The target was methylated-DNA--[protein]-cysteine S-methyltransferase, a repair protein that removes alkyl groups from guanine in DNA. The site combined a partly acidic helical face with neighbouring, largely nonpolar loops, and the binder was an antibody Fv.

Target sequence: MALTEFQQLVYEKTQEIPRGMVSTYKEIAAAIGRPKAVRAVGSALNKNPTPIAVPCHRVVRSDLSLGGFSKGVEMKKRLLESEGVIIVGNRVKARVYRF

Starting design: VH: EVQLVESGGGLVQPGGSLRLSCAASGLTLRDYQQRWVRQAPGKGLEWVSLIYLLGKTGYADSVKGRFIISRHNSKNILYLQMNSLRAEDTAVYFCARAFNVGFLDVWGQGTAVTVSA VL: DIQLTQSPSFLSASVGDRVTITCRASQGVDYNLAWYQQKPGRAPKLLIYAANKLQSGVPSRFSGSGSGTVFTLTISSLQPEDFATYYCQQSTIFSDTFGQGTKLEIK

The predicted pose of the binder on its target:
């Protein structure tokens, strides 16, 4: 399996987000030293070959709106709710994990 | 060909020190996470330490404060500095490459460490 | 820390048998679970990653299932080369754990 260095950095940081918490695309971009690469982080997470094991469902937008997920937004909601994350409308009510 | 080769094992007295090396060929260590995993004679696999791409490390409780994992990126070598060695540290030590989130797809053949008076 | 307990610890089976090995985690690990095969004097070999994904070059008679806390490795028709010790493994933030192993021997 051939992943780019950027993908591996993104997945490694995403791995750090605990169950029951979320982080943001912006927080990941900053944490890997690429603060301007927020859209590229989103693209890398969409291409995640091992969803859930790399918990890309725990990554949301800075305004706490859900954003995309490779298995669809409804699955992202269900996964987060199974982890104890409260979602009201399209927004997550959880602590944002800081790296 | 992708290869990891461990070296530096041997016989050492309790309280002594030893540095293990893991040389990589056909891969760049900086692009992956690594692990040290050990196996005492007749026993199962035991995780020892890990290092992430950006250099964060983790250790098993049994070795915390005594072992130091490090990586020399330009030499493409992973190290395990083992200090204050104890008899229970006797094992074959493997280095391994993780792809993604800790799935160990490349392993060395191991180097033996014996801690005995 | 997360503990992984395998069952059985020892299994005797015949060529052609269907074999199932269970790994139980003390806490949920989602799909972050791998299975390894190890023969005596050899390094471990990755079989299954992300709970149910077959590693390249591993025969299709091997499969993994489960999520959360209970996982299984299945060998659908045991071959002579499958007699080995099997380990499950999880990787969490800055920590890994292996199960104690399951030794699979010829009956």
């Amino acid at each position: 399996m051939a992943l780019t260095e950027f993908q591996q950095l993104v997945y490694e940081k995403t791995q750090e987000i605990p169950r029951g918490m979320v982080s943001t695309y912006k927080e990941i971009a900053a944490a890997i030293g690429r603060p301007k690469a927020v859209r590229a982080v989103g693209s890398a997470l969409n291409k995640n070959p091992t969803p859930i094991a790399v918990p890309c469902h725990r990554v949301v937008r800075s305004d706490l709106s859900l954003g995309g997920f490779s298995k669809g937004v409804e699955m992202k909601k269900r996964l987060l709710e199974s982890e104890g994350v409260i979602i009201v409308g399209n927004r997550v009510k959880a602590r944002v994990y800081r790296f | 060909e992708v290869q990891l080769v461990e070296s530096g094992g041997g016989l050492v007295q309790p309280g002594g020190s030893l540095r293990l090396s893991c040389a990589a060929s056909g891969l760049t260590l900086r692009d992956y996470q690594q692990r040290w995993v050990r196996q005492a004679p007749g026993k199962g696999l035991e995780w020892v330490s890990l290092i992430y791409l950006l250099g964060k490390t983790g250790y098993a409780d049994s070795v915390k404060g005594r072992f130091i994992i490090s990586r020399h990126n330009s030499k493409n070598i992973l190290y395990l500095q083992m200090n204050s060695l104890r008899a229970e540290d006797t094992a074959v030590y493997f280095c391994a490459r993780a792809f993604n989130v800790g799935f160990l797809d490349v392993w060395g053949q191991g180097t033996a460490v014996t801690v005995s008076a | 820390d997360i503990q992984l307990t395998q069952s059985p610890s020892f299994l005797s089976a015949s060529v052609g048998d269907r074999v199932t090995i269970t790994c139980r985690a003390s806490q949920g690990v989602d799909y972050n679970l791998a299975w390894y095969q190890q023969k005596p004097g050899r390094a471990p070999k990755l079989l299954i990653y992300a709970a149910n994904k077959l590693q390249s070059g591993v025969p299709s008679r091997f499969s993994g299932s489960g999520s959360g806390t209970v996982f299984t490795l299945t060998i659908s028709s045991l071959q002579p080369e499958d007699f080995a010790t099997y380990y499950c493994q999880q990787s969490t933030i800055f920590s890994d754990t292996f199960g104690q192993g399951t030794k699979l021997e010829i009956k």

Residues are numbered sequentially along each chain, without an antibody numbering scheme. The target's helical face included E5, Q8, L9, Y11, E12, K13, Q15 and E16, with M1, L3 and the stretch from P49 to V54 in loops alongside. All structures and binding outcomes were computed, and none was checked by experiment.

The first variant carried heavy-chain R30S, replacing a CDR-H1 arginine that formed a salt bridge with target E5. Predicted binding was essentially unchanged, and the arginine stayed. Serine made no lasting contact, which suggested that this salt bridge contributed little.

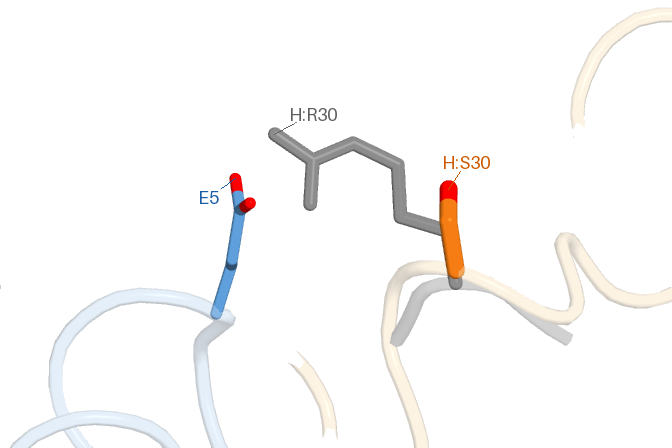
Heavy-chain R30S beside target E5, with the old side chain in gray, the new one in orange and the target in blue. These views use one predicted model apiece and draw its polar contacts as dashes; only those that persist from model to model count as bonds in the text.

Light-chain F94R replaced a CDR-L3 phenylalanine that only grazed target E16. The variant was predicted to bind about as well as the starting design and was set aside. Arginine did not settle against the target, so a nearby opposite charge was apparently not enough to create a pairing.

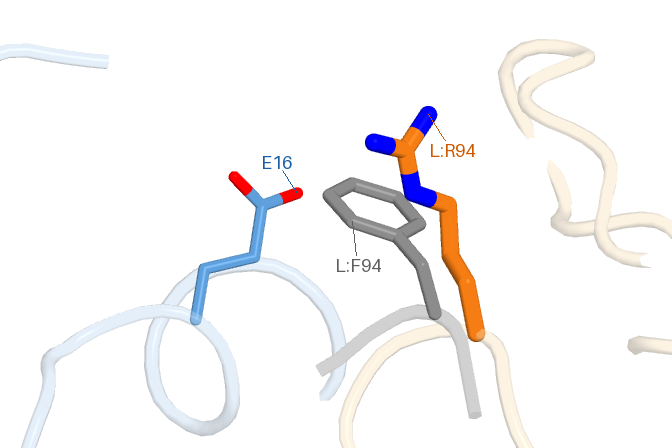
Light-chain F94R beside target E16.

Next came heavy-chain D31E + light-chain Y31L. The CDR-H1 aspartate lay near the like charge of target E5 and made a backbone hydrogen bond with Q8, while the CDR-L1 tyrosine rested against target I52. Together the changes were predicted to improve binding, giving a new best design so far. Glutamate kept the aspartate's contacts, leucine reached target A53 as well as I52, and light-chain Y49 lost contact with target M1. Leucine may have suited the nonpolar loop better, but neither change could be credited alone.

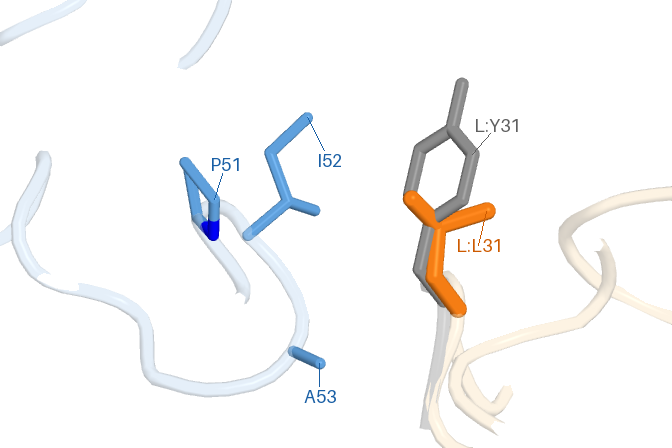
Light-chain Y31L with target P51, I52 and A53.

Heavy-chain Y32S removed a CDR-H1 ring that lay against target Q8. It made no appreciable difference to predicted binding and was not retained. Serine only brushed that glutamine, implying that the aromatic contact was dispensable.

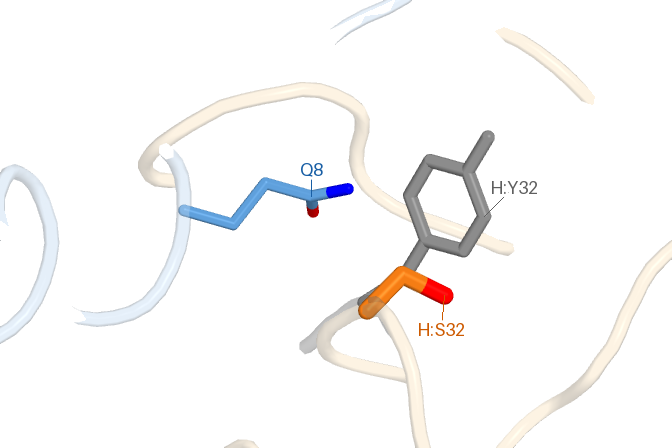
Heavy-chain Y32S beside target Q8.

In CDR-H3, heavy-chain N100V replaced an asparagine that touched target L3 and hydrogen-bonded to T50. This variant was predicted to bind more tightly and became the best design so far. Valine packed against target L3 and Y11, suggesting that a nonpolar side chain was worth more here than the hydrogen bond. Nearby, the backbone hydrogen bond with target Q8 passed from heavy-chain E31 to F99, heavy-chain F103 gained contact with target A53, and heavy-chain V101 lost contact with target V54.

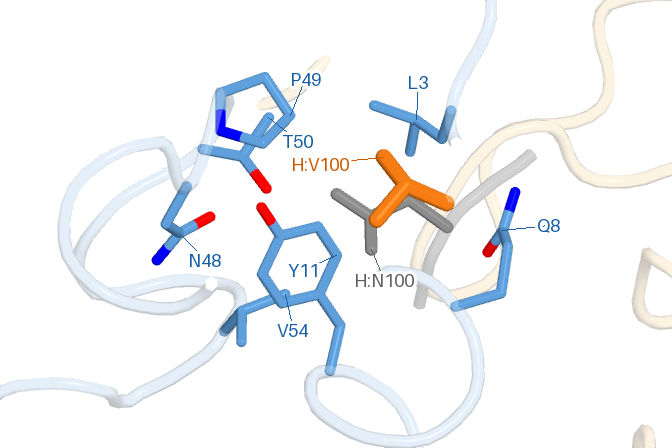
Heavy-chain N100V among target residues including L3, Y11 and T50.

Heavy-chain F103P exchanged a CDR-H3 phenylalanine that rested on target T50 and A53. The change was predicted to impair binding severely and was discarded. Proline made no stable contact with the target, and the hydrogen bond with target Q8 reverted from heavy-chain F99 to E31. Besides removing the ring, proline may have distorted the loop by restricting its backbone.

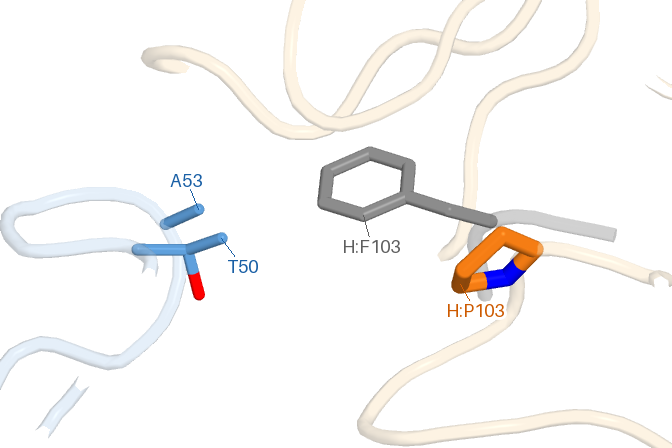
Heavy-chain F103P with target T50 and A53.

Heavy-chain F103Y + light-chain L31F altered the same phenylalanine together with the leucine lying against target I52. The variant was predicted to bind worse, and neither change was kept. Tyrosine only skimmed target T50 and A53, the new phenylalanine still touched target I52, and light-chain N32 lost contact with target A53. Looser packing along this target loop was a plausible cause, although the pair did not reveal each change's share.

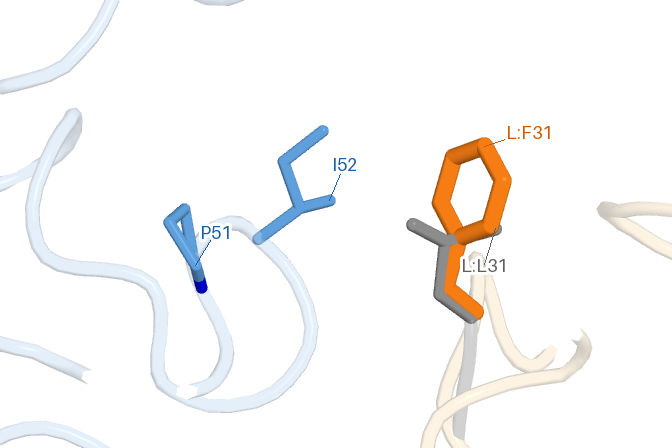
Light-chain L31F with target P51 and I52.

In CDR-H2, heavy-chain K56N replaced a lysine that formed a salt bridge with target E16 while sitting near the like charge of K13. Binding was predicted to be weaker, so lysine remained. Asparagine had no persistent contact, and the lost attraction probably outweighed any relief from repulsion.

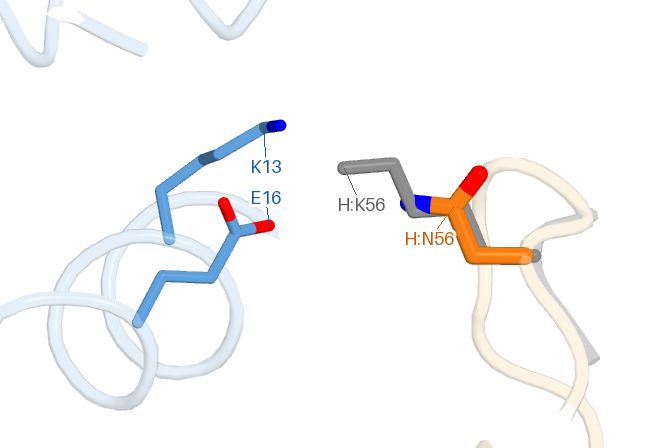
Heavy-chain K56N with target K13 and E16.

Heavy-chain L54F enlarged a CDR-H2 leucine that touched target L9. The change was predicted to impair binding and was dropped. Yet phenylalanine reached target L9, E12, K13 and I32 and added a backbone hydrogen bond with E12. These contacts did not explain the loss, although the ring may have been awkward to accommodate.

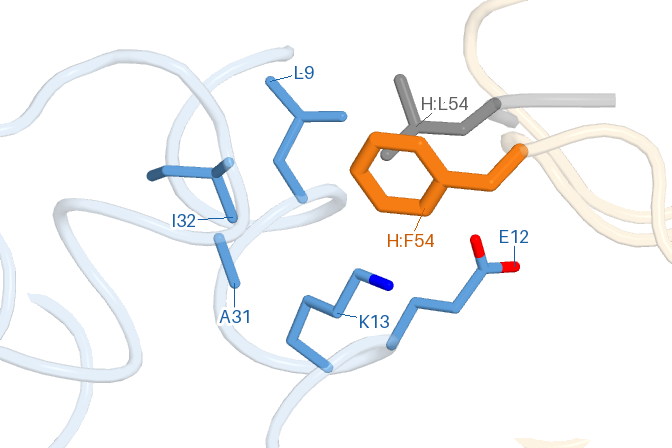
Heavy-chain L54F with target L9, E12, K13, A31 and I32.

Heavy-chain Y52R replaced a CDR-H2 tyrosine that lay against target E12. Predicted to bind better, this variant became the best design so far. Arginine preserved the packing and formed salt bridges with target E12 and E16, despite the proximity of K13. Heavy-chain Q33 also packed against target E12, while heavy-chain K56 gave up its bridge to target E16. The gain probably came from placing a positive charge where it could serve both glutamates.

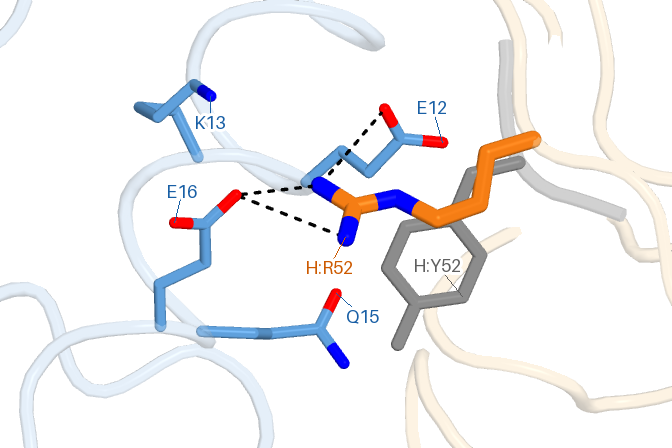
Heavy-chain Y52R with target E12, K13, Q15 and E16.

Heavy-chain R52I then substituted a branched, nonpolar residue for the arginine bridging those glutamates. The variant was predicted to bind more weakly, and arginine was retained. Isoleucine still touched target E12 but, like tyrosine, could form no salt bridge, supporting the inference that charge mattered here beyond packing.

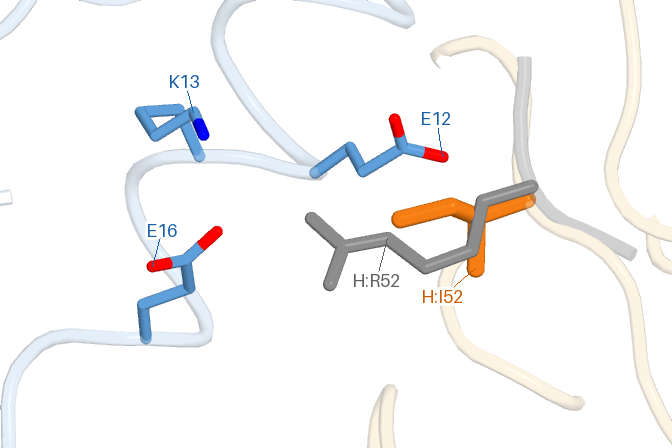
Heavy-chain R52I with target E12, K13 and E16.

In CDR-L1, light-chain N32R replaced an asparagine in contact with target A53. The change was predicted to improve binding and was carried forward. Arginine touched the same alanine and gained no salt bridge with the target, so the contacts left the improvement unexplained.

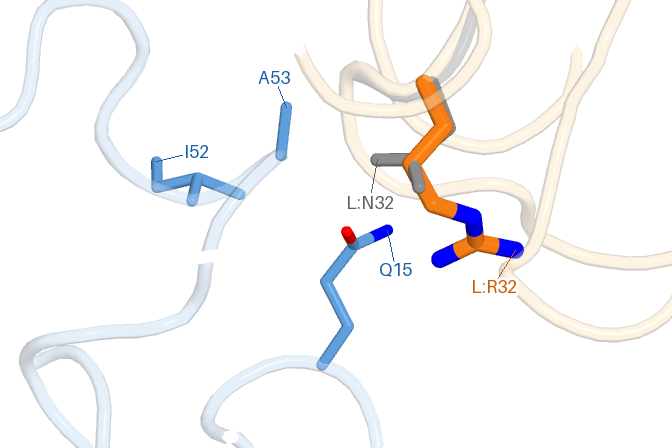
Light-chain N32R with target Q15, I52 and A53.

Light-chain R32M exchanged that arginine, resting on target A53, for a long but uncharged side chain. The variant was predicted to bind worse and was not adopted. Methionine kept the contact while its surroundings rearranged: among other shifts, light-chain D30 lost target I52 and heavy-chain V101 moved from target A53 to V54. Since arginine outperformed both asparagine and methionine, its charged end may have helped indirectly.

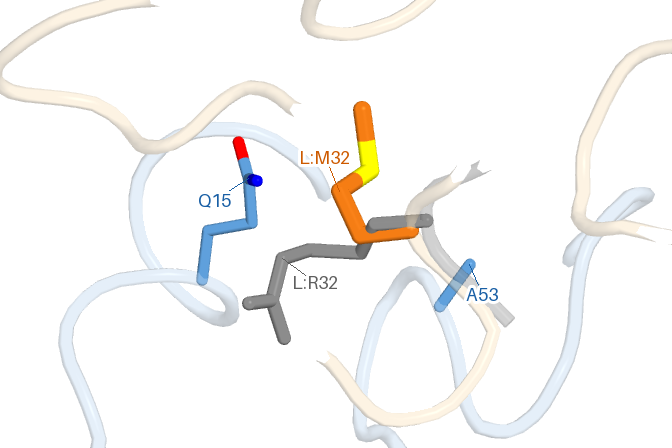
Light-chain R32M with target Q15 and A53.

Heavy-chain F103Y was next made alone, in a design where the phenylalanine only lightly touched target T50 and A53. It was predicted to impair binding, and phenylalanine stayed. Tyrosine held no steady contact, heavy-chain R30 lost its bridge to target E5, and the hydrogen bond with target Q8 again shifted from heavy-chain F99 to E31. Taken with the proline result, this suggested that phenylalanine helped to position CDR-H3, in a setting intolerant even of an added hydroxyl.

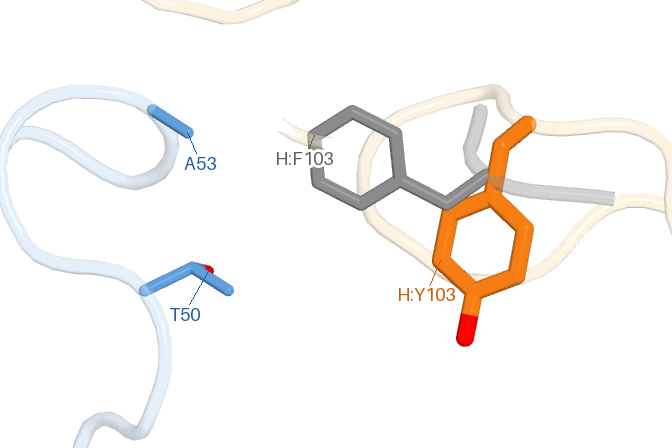
Heavy-chain F103Y with target T50 and A53.

Heavy-chain L53Y replaced a CDR-H2 leucine that nestled against target Q8, L9 and E12 and made a backbone hydrogen bond with E12. The variant was predicted to bind far more weakly and was rejected. Tyrosine kept the backbone bond and gained packing and a hydrogen bond with target E5, but no longer packed against E12. The larger ring probably fitted this part of the helix poorly, at a cost the new bond could not repay.

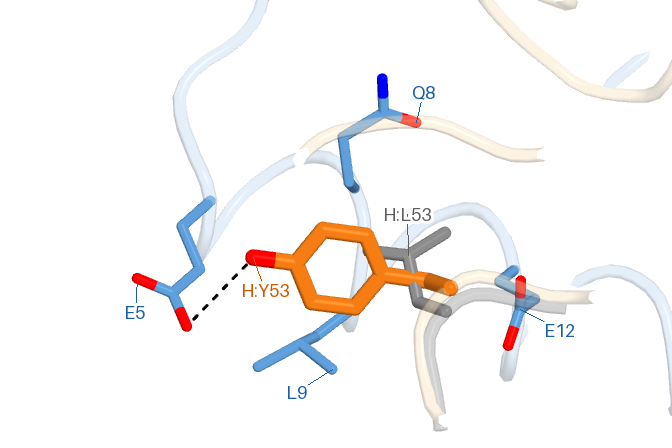
Heavy-chain L53Y with target E5, Q8, L9 and E12.

The best design overall combined heavy-chain D31E+Y52R+N100V with light-chain Y31L+N32R, and it was predicted to bind far better than the starting design.

Final design: VH: EVQLVESGGGLVQPGGSLRLSCAASGLTLREYQQRWVRQAPGKGLEWVSLIRLLGKTGYADSVKGRFIISRHNSKNILYLQMNSLRAEDTAVYFCARAFVVGFLDVWGQGTAVTVSA VL: DIQLTQSPSFLSASVGDRVTITCRASQGVDLRLAWYQQKPGRAPKLLIYAANKLQSGVPSRFSGSGSGTVFTLTISSLQPEDFATYYCQQSTIFSDTFGQGTKLEIK

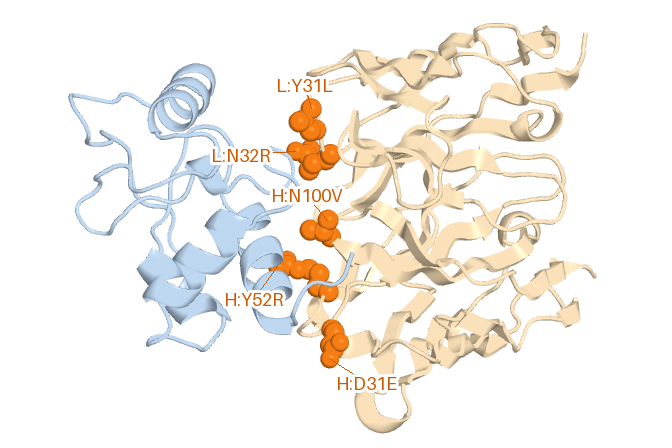
The final complex, with the target in pale blue, the binder in pale orange and the side chains that differ from the start as orange spheres.

Against the target's helix, the predictions favored arginine at heavy-chain position 52 to pair with target E12 and E16, with leucines at heavy-chain positions 53 and 54 covering target L9. Lysine was preferred to asparagine at heavy-chain position 56, at least before the arginine arrived. In CDR-H3 they favored valine at heavy-chain position 100, against target L3 and Y11, and phenylalanine at heavy-chain position 103. Beside target I52 and A53 they favored light-chain R32, with light-chain L31 supported only jointly with heavy-chain E31. Light-chain D30 formed salt bridges with target R19 and R58 but was never varied, whereas heavy-chain R30 and Y32 and light-chain F94 tolerated the changes tried. The predictions argued against aromatic replacements for the CDR-H2 leucines, proline or tyrosine at heavy-chain position 103, and nonpolar replacements for either new arginine.